Fitting a minibinder to the gas vesicle protein GvpU

A phenylalanine in a loop of the gas vesicle protein GvpU offered a broad aromatic face to a prospective binder. Around it lay helical residues, both charged and nonpolar, and a strand bearing further hydrophobic side chains. A minibinder of 64 residues was varied against this site. All structures and outcomes described here were computed predictions, not measured results.

The target sequence was: MDDLLLTFVKAANQHDFSLDITLNVNGALVTGTTVSAKKYLEAISRSLEDGNDVSQSISEKLSKASQSANESSQGEVRFVHLKDAQVYNGDSLPTPSEEKFYWRGKAEEVDGFFLGKIDAKEG

The starting binder was: QNVPPGMSEKQLEQFPKILFEEFMKENGIKEPTKEVALQMKKYVKRKFGFAERFYQTFDRLFLN

Folding the sequences together gives this model.
């Protein structure tokens, strides 16, 4: 577990300090921008709010959970939350598609990282 | 131009402040002083090994 990565996670949750980052997770590269746990949950909640009754129920629970997401993480497993995420699994194109998504993963499962994003459409 | 890889100049201005706030919380420190800033700098150098440009920014913000 990398103390610098955990510092970036804390900075996102406590200070809304976002960074472009690329994580090595079990041989894959996960690239994106760090966000707070709150912003992650709000985004997932919004994606579900127009669905069926089950999706709407989950959306409401996630929205309520987001109100305290940045404040309640003490001594628990820590997560990295990314927006605009893509996964690269050995190919020059992201998997499963070039679409970007919100990503969540355990900080302890990150083998390494660097700051900056990989983007297949390099500008 | 003299930013660490992956951080903009604005982010480089913000990050040392965030680190200092977190250092004070972790150590129960209520008042930021130059002595605390020096102790924090030693800790960060041993633990993280950032590029010298980071420490120059830190010095400007907290020690100069």
């Amino acid at each position: 577990m990398d103390d610098l990565l955990l510092t970036f996670v804390k900075a996102a949750n406590q200070h809304d300090f976002s960074l472009d980052i690329t994580l090595n997770v079990n041989g894959a590269l996960v690239t994106g921008t760090t966000v707070s746990a709150k912003k992650y949950l709000e985004a997932i909640s919004r994606s579900l709010e127009d669905g069926n009754d089950v999706s709407q129920s989950i959306s409401e629970k996630l929205s309520k959970a987001s109100q305290s997401a940045n404040e309640s993480s003490q001594g628990e497993v820590r997560f990295v939350h990314l927006k605009d995420a893509q996964v690269y699994n050995g190919d020059s194109l992201p998997t499963p598609s070039e679409e970007k998504f919100y990503w969540r993963g355990k900080a302890e499962e990150v083998d390494g990282f660097f700051l900056g994003k990989i983007d297949a459409k390099e500008g | 131009q003299n930013v660490p890889p992956g951080m903009s100049e604005k982010q480089l201005e913000q990050f040392p402040k965030i680190l200092f706030e977190e250092f004070m919380k972790e150590n129960g420190i209520k008042e930021p002083t130059k002595e605390v800033a020096l102790q924090m700098k030693k800790y960060v150098k041993r633990k993280f090994g950032f590029a010298e440009r980071f420490y120059q920014t830190f010095d400007r913000l907290f020690l100069n």

The loop phenylalanine was target F17, and the binder's first helix met it with Q11, Q14, F15 and I18. Binder Q11 also hydrogen-bonded to the backbone of target S18, while binder M7 rested against target F8, L19 and L115. Farther along, binder E22 hydrogen-bonded to target H15, and binder E26 formed a salt bridge with target K10. Binder K47 paired with target D3, and binder F48 and F50 covered target L4. Each trial made substitutions in the incumbent, the best binder found up to that point.

Trial 1 made G6->S/Q14->S/E22->Q, and the variant ranked far lower. The model could not place it with confidence, so only the former contacts offered clues. Serine may have been too short to replace binder Q14 against target F17, and glutamine removed the negative charge that binder E22 had held beside target K10. Binder G6 had only grazed the target. The starting binder remained the incumbent.

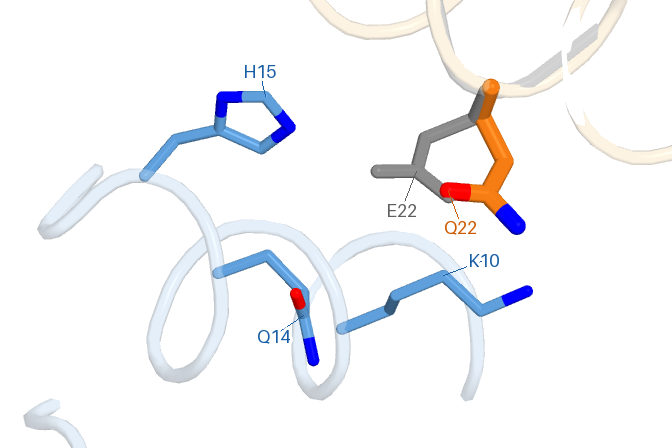
Binder E22->Q is overlaid on the earlier pose near target K10, Q14 and H15, with the old side chain gray, the new one orange and the target's residues blue. Only one of the repeated predictions is pictured each time, with dashes for its possible hydrogen bonds; only those that persist from model to model count as bonds in the text.

Trial 2, V3->I/E26->D/P32->A, left predicted binding about where it was. Binder I3 brushed target L115, which valine had not, but binder M7 lost its contact with that leucine. The shorter D26 kept the salt bridge to target K10, and position 32 stayed clear of the target. The incumbent was retained.

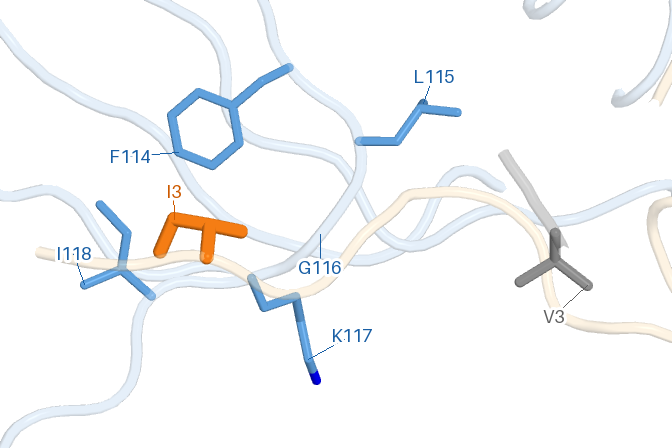
Binder V3->I is shown near target F114, L115 and G116, with the old binder laid onto the new pose.

In trial 3, P5->E/M7->Q/F15->L was predicted to weaken binding and was discarded. No reliable pose emerged. Binder P5 had made no lasting contact, but M7 and F15 had both lain against nonpolar target side chains, including F8. A polar amide at position 7 and a smaller side chain at 15 plausibly suited that surface less well, although their effects could not be separated.

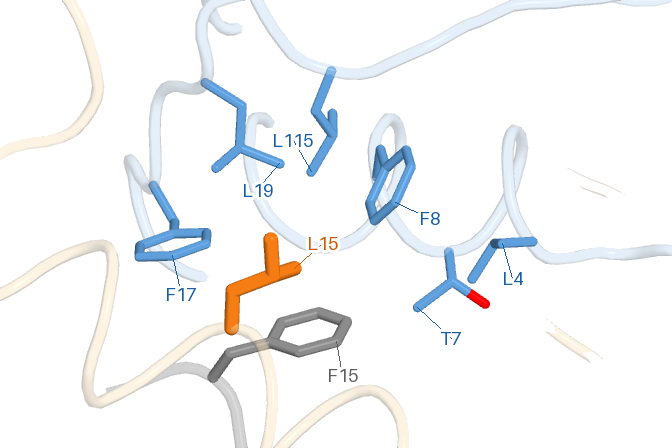
Binder F15->L is shown among target residues including T7, F8 and F17.

Trial 4 combined V3->I/R46->E, with no appreciable change in rank. Neither binder position held a steady contact before or after, which probably explained why even a charge reversal mattered so little. The variant was set aside.

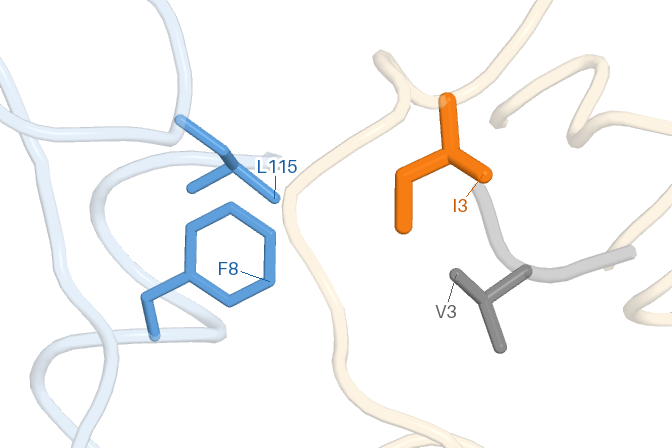
Binder V3->I is shown near target F8 and L115, with the old binder laid onto the new pose.

The calculation disfavored trial 5, I18->V/K25->H, and the incumbent stood. Binder I18 had fitted against target H15 and F17, whereas K25 had only skimmed target Q14. Valine is one carbon smaller than isoleucine and may have left a gap beside the two rings. Without a dependable pose for the variant, this remained an inference.

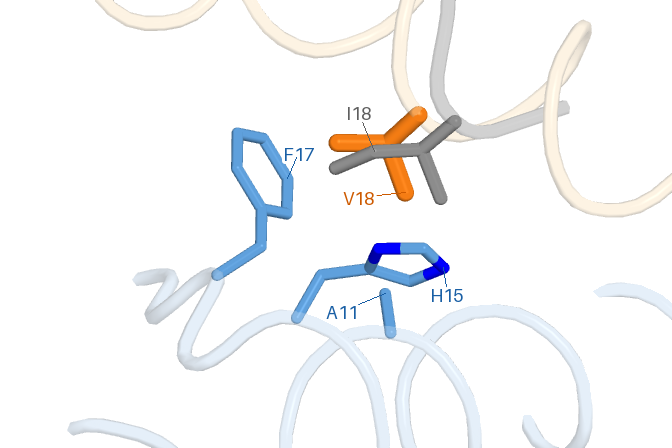
Binder I18->V is shown with target A11, H15 and F17.

Trial 6 introduced Q11->M/F15->M/I18->H, a large predicted loss that was not carried forward. All three binder residues had touched target F17. Methionine could not reproduce the side-chain hydrogen bond from Q11 to the target backbone, position 15 lost its ring, and position 18 became more polar. Any of these might have contributed, and the variant's placement was too uncertain to tell.

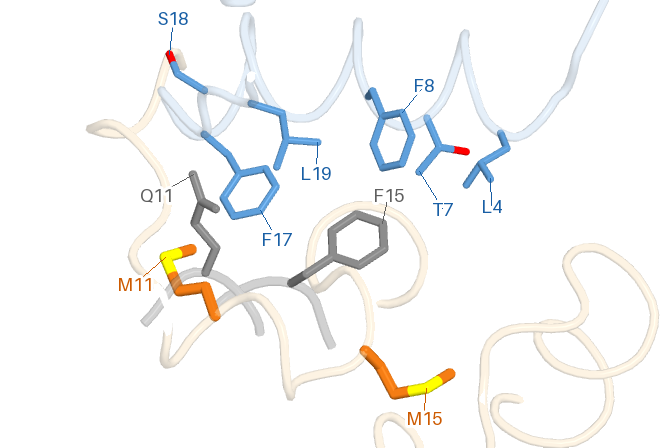
Binder F15->M and Q11->M are overlaid on the earlier pose near target F8, F17, S18 and L19.

With V3->I/P5->A/E21->I, trial 7 was more likely to bind, by the model. Binder I21 settled against target H15, which glutamate had scarcely reached; a branched hydrocarbon can cover the face of a histidine ring without burying a charge. Binder I3 now met target L4 and L115, A5 grazed target L115, and Q1 gained contact with target L4. Since V3->I had brought no gain in two earlier combinations, its partners here probably mattered. All three substitutions entered the new incumbent.

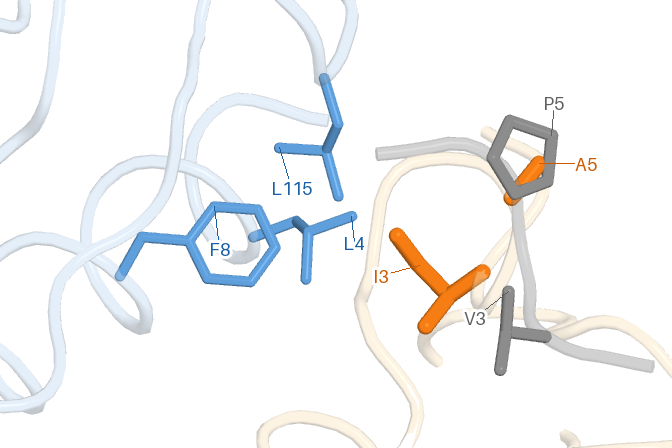
Binder V3->I and P5->A are shown near target L4, F8 and L115, with the old binder laid onto the new pose.

Trial 8, I21->L/E22->M/F48->M, ranked lower and was dropped. Binder L21 made only glancing contact with target H15. Binder M22 lay against target K10, A11 and H15 but gave up the hydrogen bond to the histidine, and M48 kept target L4 while losing D3. Binder Q1, I3 and K47 also shed contacts. Nonpolar bulk at position 22 apparently did not make up for what was lost.

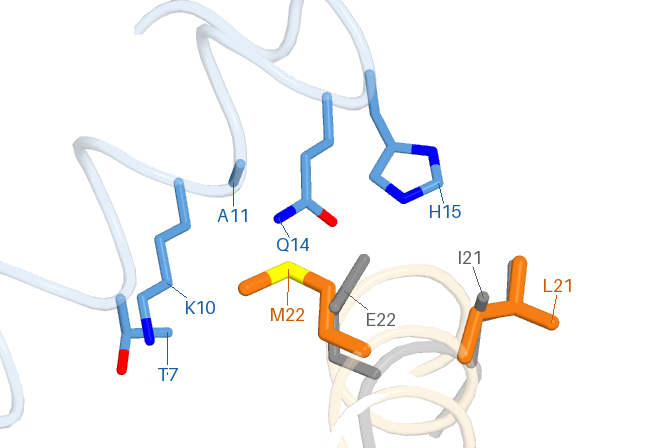
Binder E22->M and I21->L are shown near target K10, A11 and H15.

Trial 9 tested P4->L/E26->D/P32->A, which the calculation favored, and this variant became the incumbent. Binder D26 preserved the salt bridge to target K10, and neither binder L4 nor A32 touched the target steadily. Elsewhere, binder I3 reached target F113 and M7 reached target F17, while Q1 left target L4. E26->D/P32->A had been part of the neutral trial 2, so removing the proline at position 4 may have let the loop settle differently. The backgrounds differed, however, and the substituted residues' own contacts did not explain the gain.

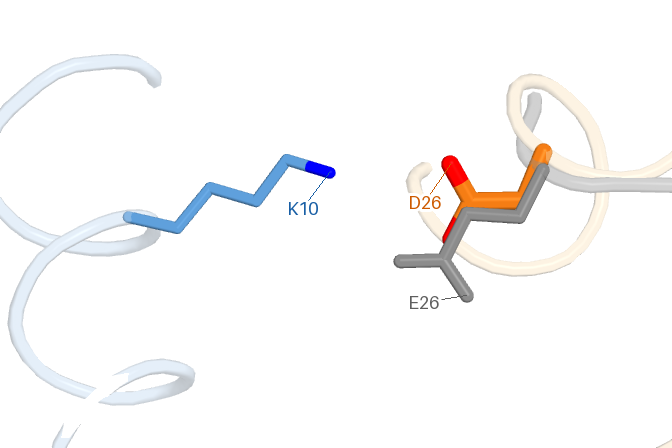
Binder E26->D is shown with target K10.

For trial 10, Q14->E/E35->K/L61->V, the model predicted weaker binding. Binder E14 still lay against target F17, and positions 35 and 61 remained off the interface. A carboxylate may have been less comfortable than a neutral amide beside the aromatic ring, or the distant substitutions may have affected the fold. The contacts did not settle the matter, and the incumbent was kept.

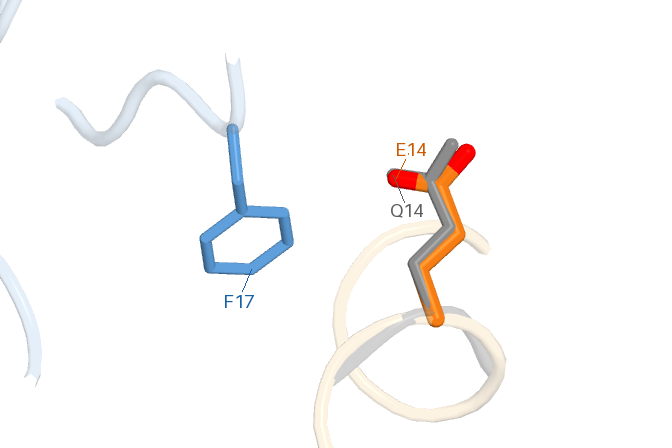
Binder Q14->E is shown with target F17.

Trial 11, I3->Y/Q11->Y/I21->Y, was much less likely to bind, by the model, and was rejected. Binder I3 had nestled against target L4, F113 and L115, Q11 against target F17 and L19, and I21 against target H15. Large, rigid tyrosines may have crowded these places and disrupted the hydrogen bond to target S18, though no trustworthy pose was available to confirm it.

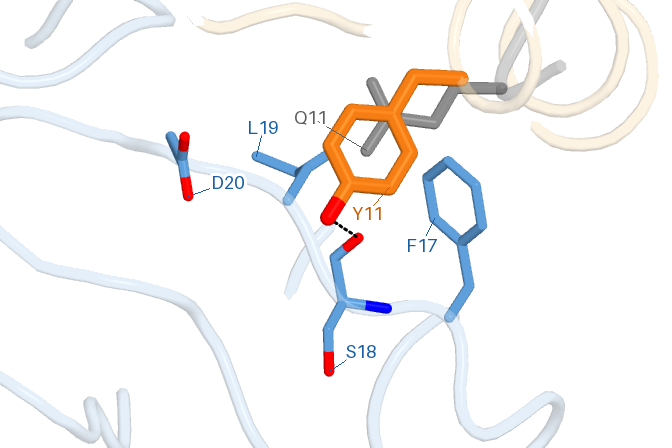
Binder Q11->Y is shown near target F17, S18, L19 and D20.

Trial 12 made Q11->Y/I18->S/F50->G and fell far below the incumbent in rank. Its pose was also unresolved. Besides replacing the hydrogen-bonding glutamine, it removed most of the binder side chain that had covered target A11, H15 and F17, and all of the one at position 50 that had met target L4. Lost hydrophobic contact was thus as plausible a cause as the tyrosine. None of these substitutions was kept.

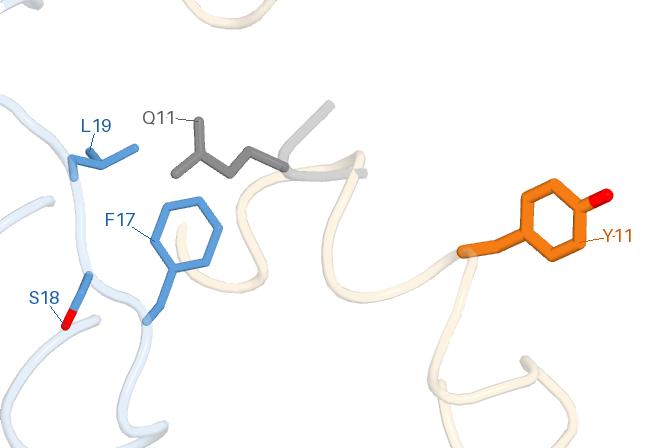
Binder Q11->Y is overlaid on the earlier pose beside target F17, S18 and L19.

In trial 13, N2->D/G6->P was predicted to strengthen binding. Binder P6 rested on target L115, which glycine had only brushed, although M7 lost contact with target F8. Proline supplies a nonpolar ring and restricts the backbone, so it may have both covered the leucine and steadied the loop. Binder D2 made no lasting contact, but its share of the gain was not isolated. The pair passed into the incumbent.

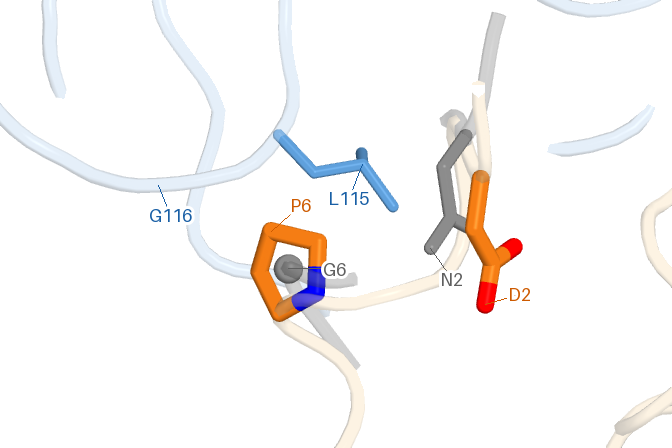
Binder G6->P and N2->D are shown with target L115 and G116.

A large predicted loss followed P6->A/Q11->H/F50->Y in trial 14, so the incumbent stayed. Binder A6 scarcely reached target L115, and Y50 no longer held target L4, perhaps because its hydroxyl was ill suited to that nonpolar spot. Binder H11 retained the glutamine's contacts, including the backbone hydrogen bond. Elsewhere, binder M7 traded target L19 for F8, while binder I3 and L4 picked up target L115 and L4, respectively. The contacts pointed more toward positions 6 and 50 than toward 11, without proving either responsible.

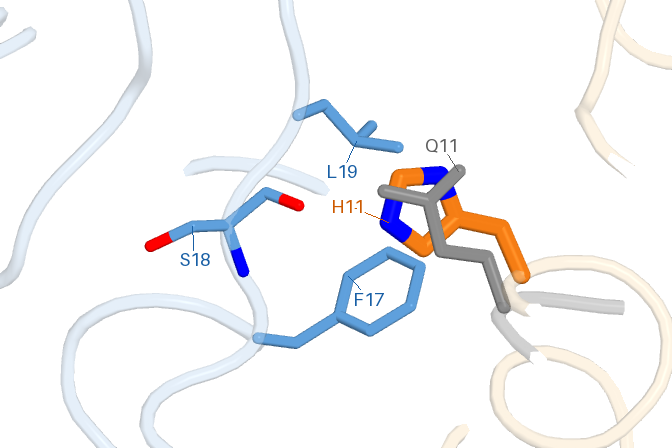
Binder Q11->H is shown with target F17, S18 and L19.

Trial 15, K17->R/Q56->R, ranked about level with the incumbent and was not adopted. Both binder positions lacked steady target contacts before and after, consistent with their tolerating arginine.

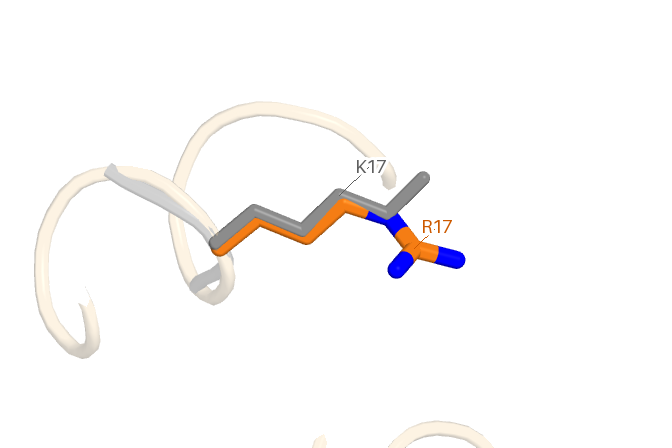
Binder K17->R is shown, with no target residue near enough to be drawn.

Trial 16 paired F15->M/E22->Q, which the calculation strongly disfavored. No credible pose was found, and the incumbent was unchanged. Binder F15 had spanned target T7, F8 and F17, where a flexible methionine might not match a flat ring. Binder E22 had been making a salt bridge to target K10 as well as its hydrogen bond to H15, and neutral glutamine could not supply the former. Each substitution had appeared in an earlier large loss, but neither was tested alone.

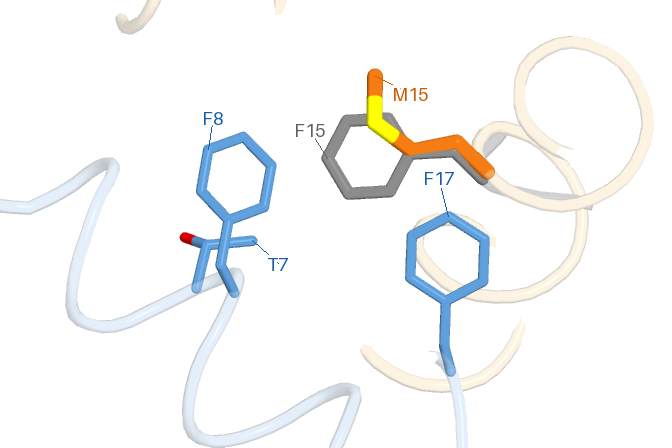
Binder F15->M is shown with target T7, F8 and F17.

Trial 17 introduced Q1->S/V36->A/F62->L, and predicted binding hardly moved. None of these binder positions was steadily engaged with the target, with either the old side chains or the smaller ones. The incumbent was retained.

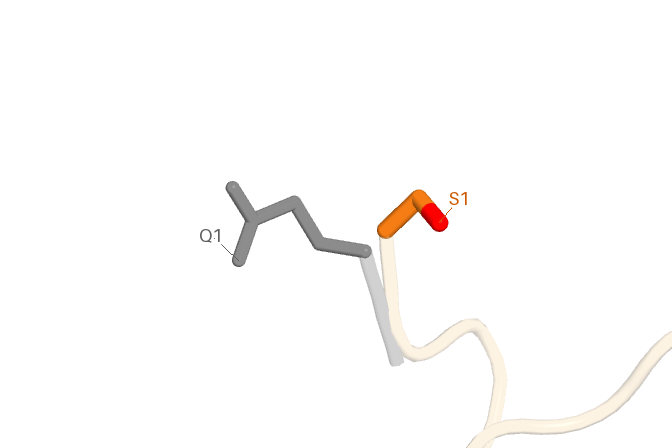
Binder Q1->S is shown, with no target residue within drawing distance.

Trial 18, Q14->M/I21->H/F48->H, ranked lower and was set aside. Binder M14 still met target F17, H21 met target H15, and H48 met target D3 and L4, so the contacts did not account for the loss. One possibility was that polar histidines covered these surfaces less favorably than isoleucine and phenylalanine had.

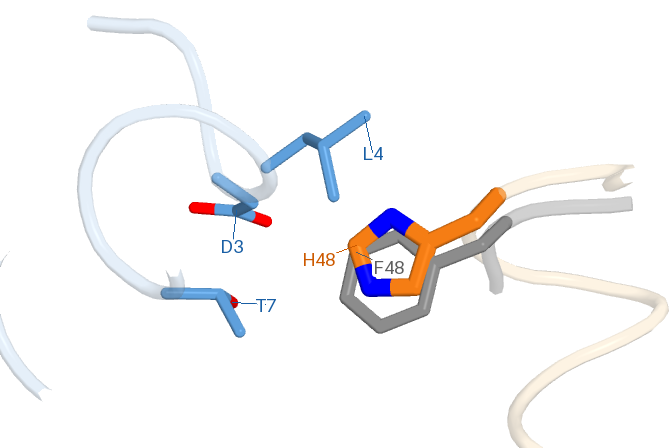
Binder F48->H is shown with target D3, L4 and T7.

The best design was therefore the incumbent from trial 13, carrying N2->D/V3->I/P4->L/P5->A/G6->P/E21->I/E26->D/P32->A. It ranked far above the starting binder, and its interface was predicted with confidence.

Its sequence was: QDILAPMSEKQLEQFPKILFIEFMKDNGIKEATKEVALQMKKYVKRKFGFAERFYQTFDRLFLN

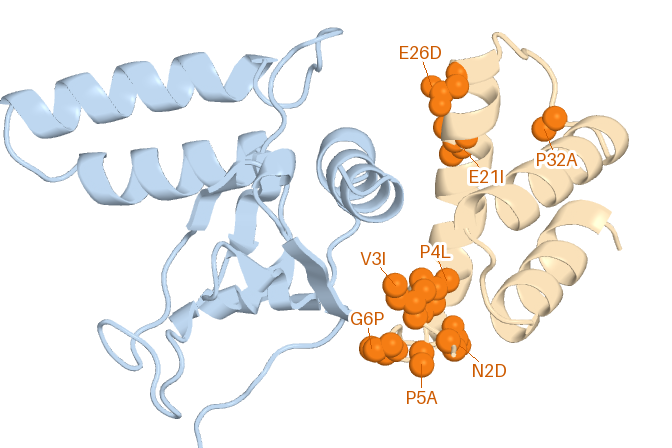
The final complex shows the target in pale blue and the binder in pale orange, with side chains that differ from the start as orange spheres.

The predictions favored a binder that surrounded target F17 with an aromatic F15, a full-sized aliphatic I18, a nonpolar M7 and neutral glutamines at 11 and 14, the first hydrogen-bonded to the backbone of target S18. They also favored compact nonpolar side chains at the margins: binder I3 against target L4 and F113, P6 against target L115, and I21 against target H15. Binder F48 and F50 supplied hydrophobic cover for target L4. Charge belonged opposite charge, with glutamate at binder 22 and either acid at 26 facing target K10, and binder K47 facing target D3.

Because substitutions came in groups, these preferences were inferences from combinations. The calculation disfavored variants that shrank binder positions 15 or 18, removed the charge at 22, placed tyrosine at 11, or replaced the phenylalanines at 48 and 50. Substitutions away from the interface mostly made little predicted difference, whereas every predicted gain included a change in the binder's N-terminal loop, beside target F113 and L115.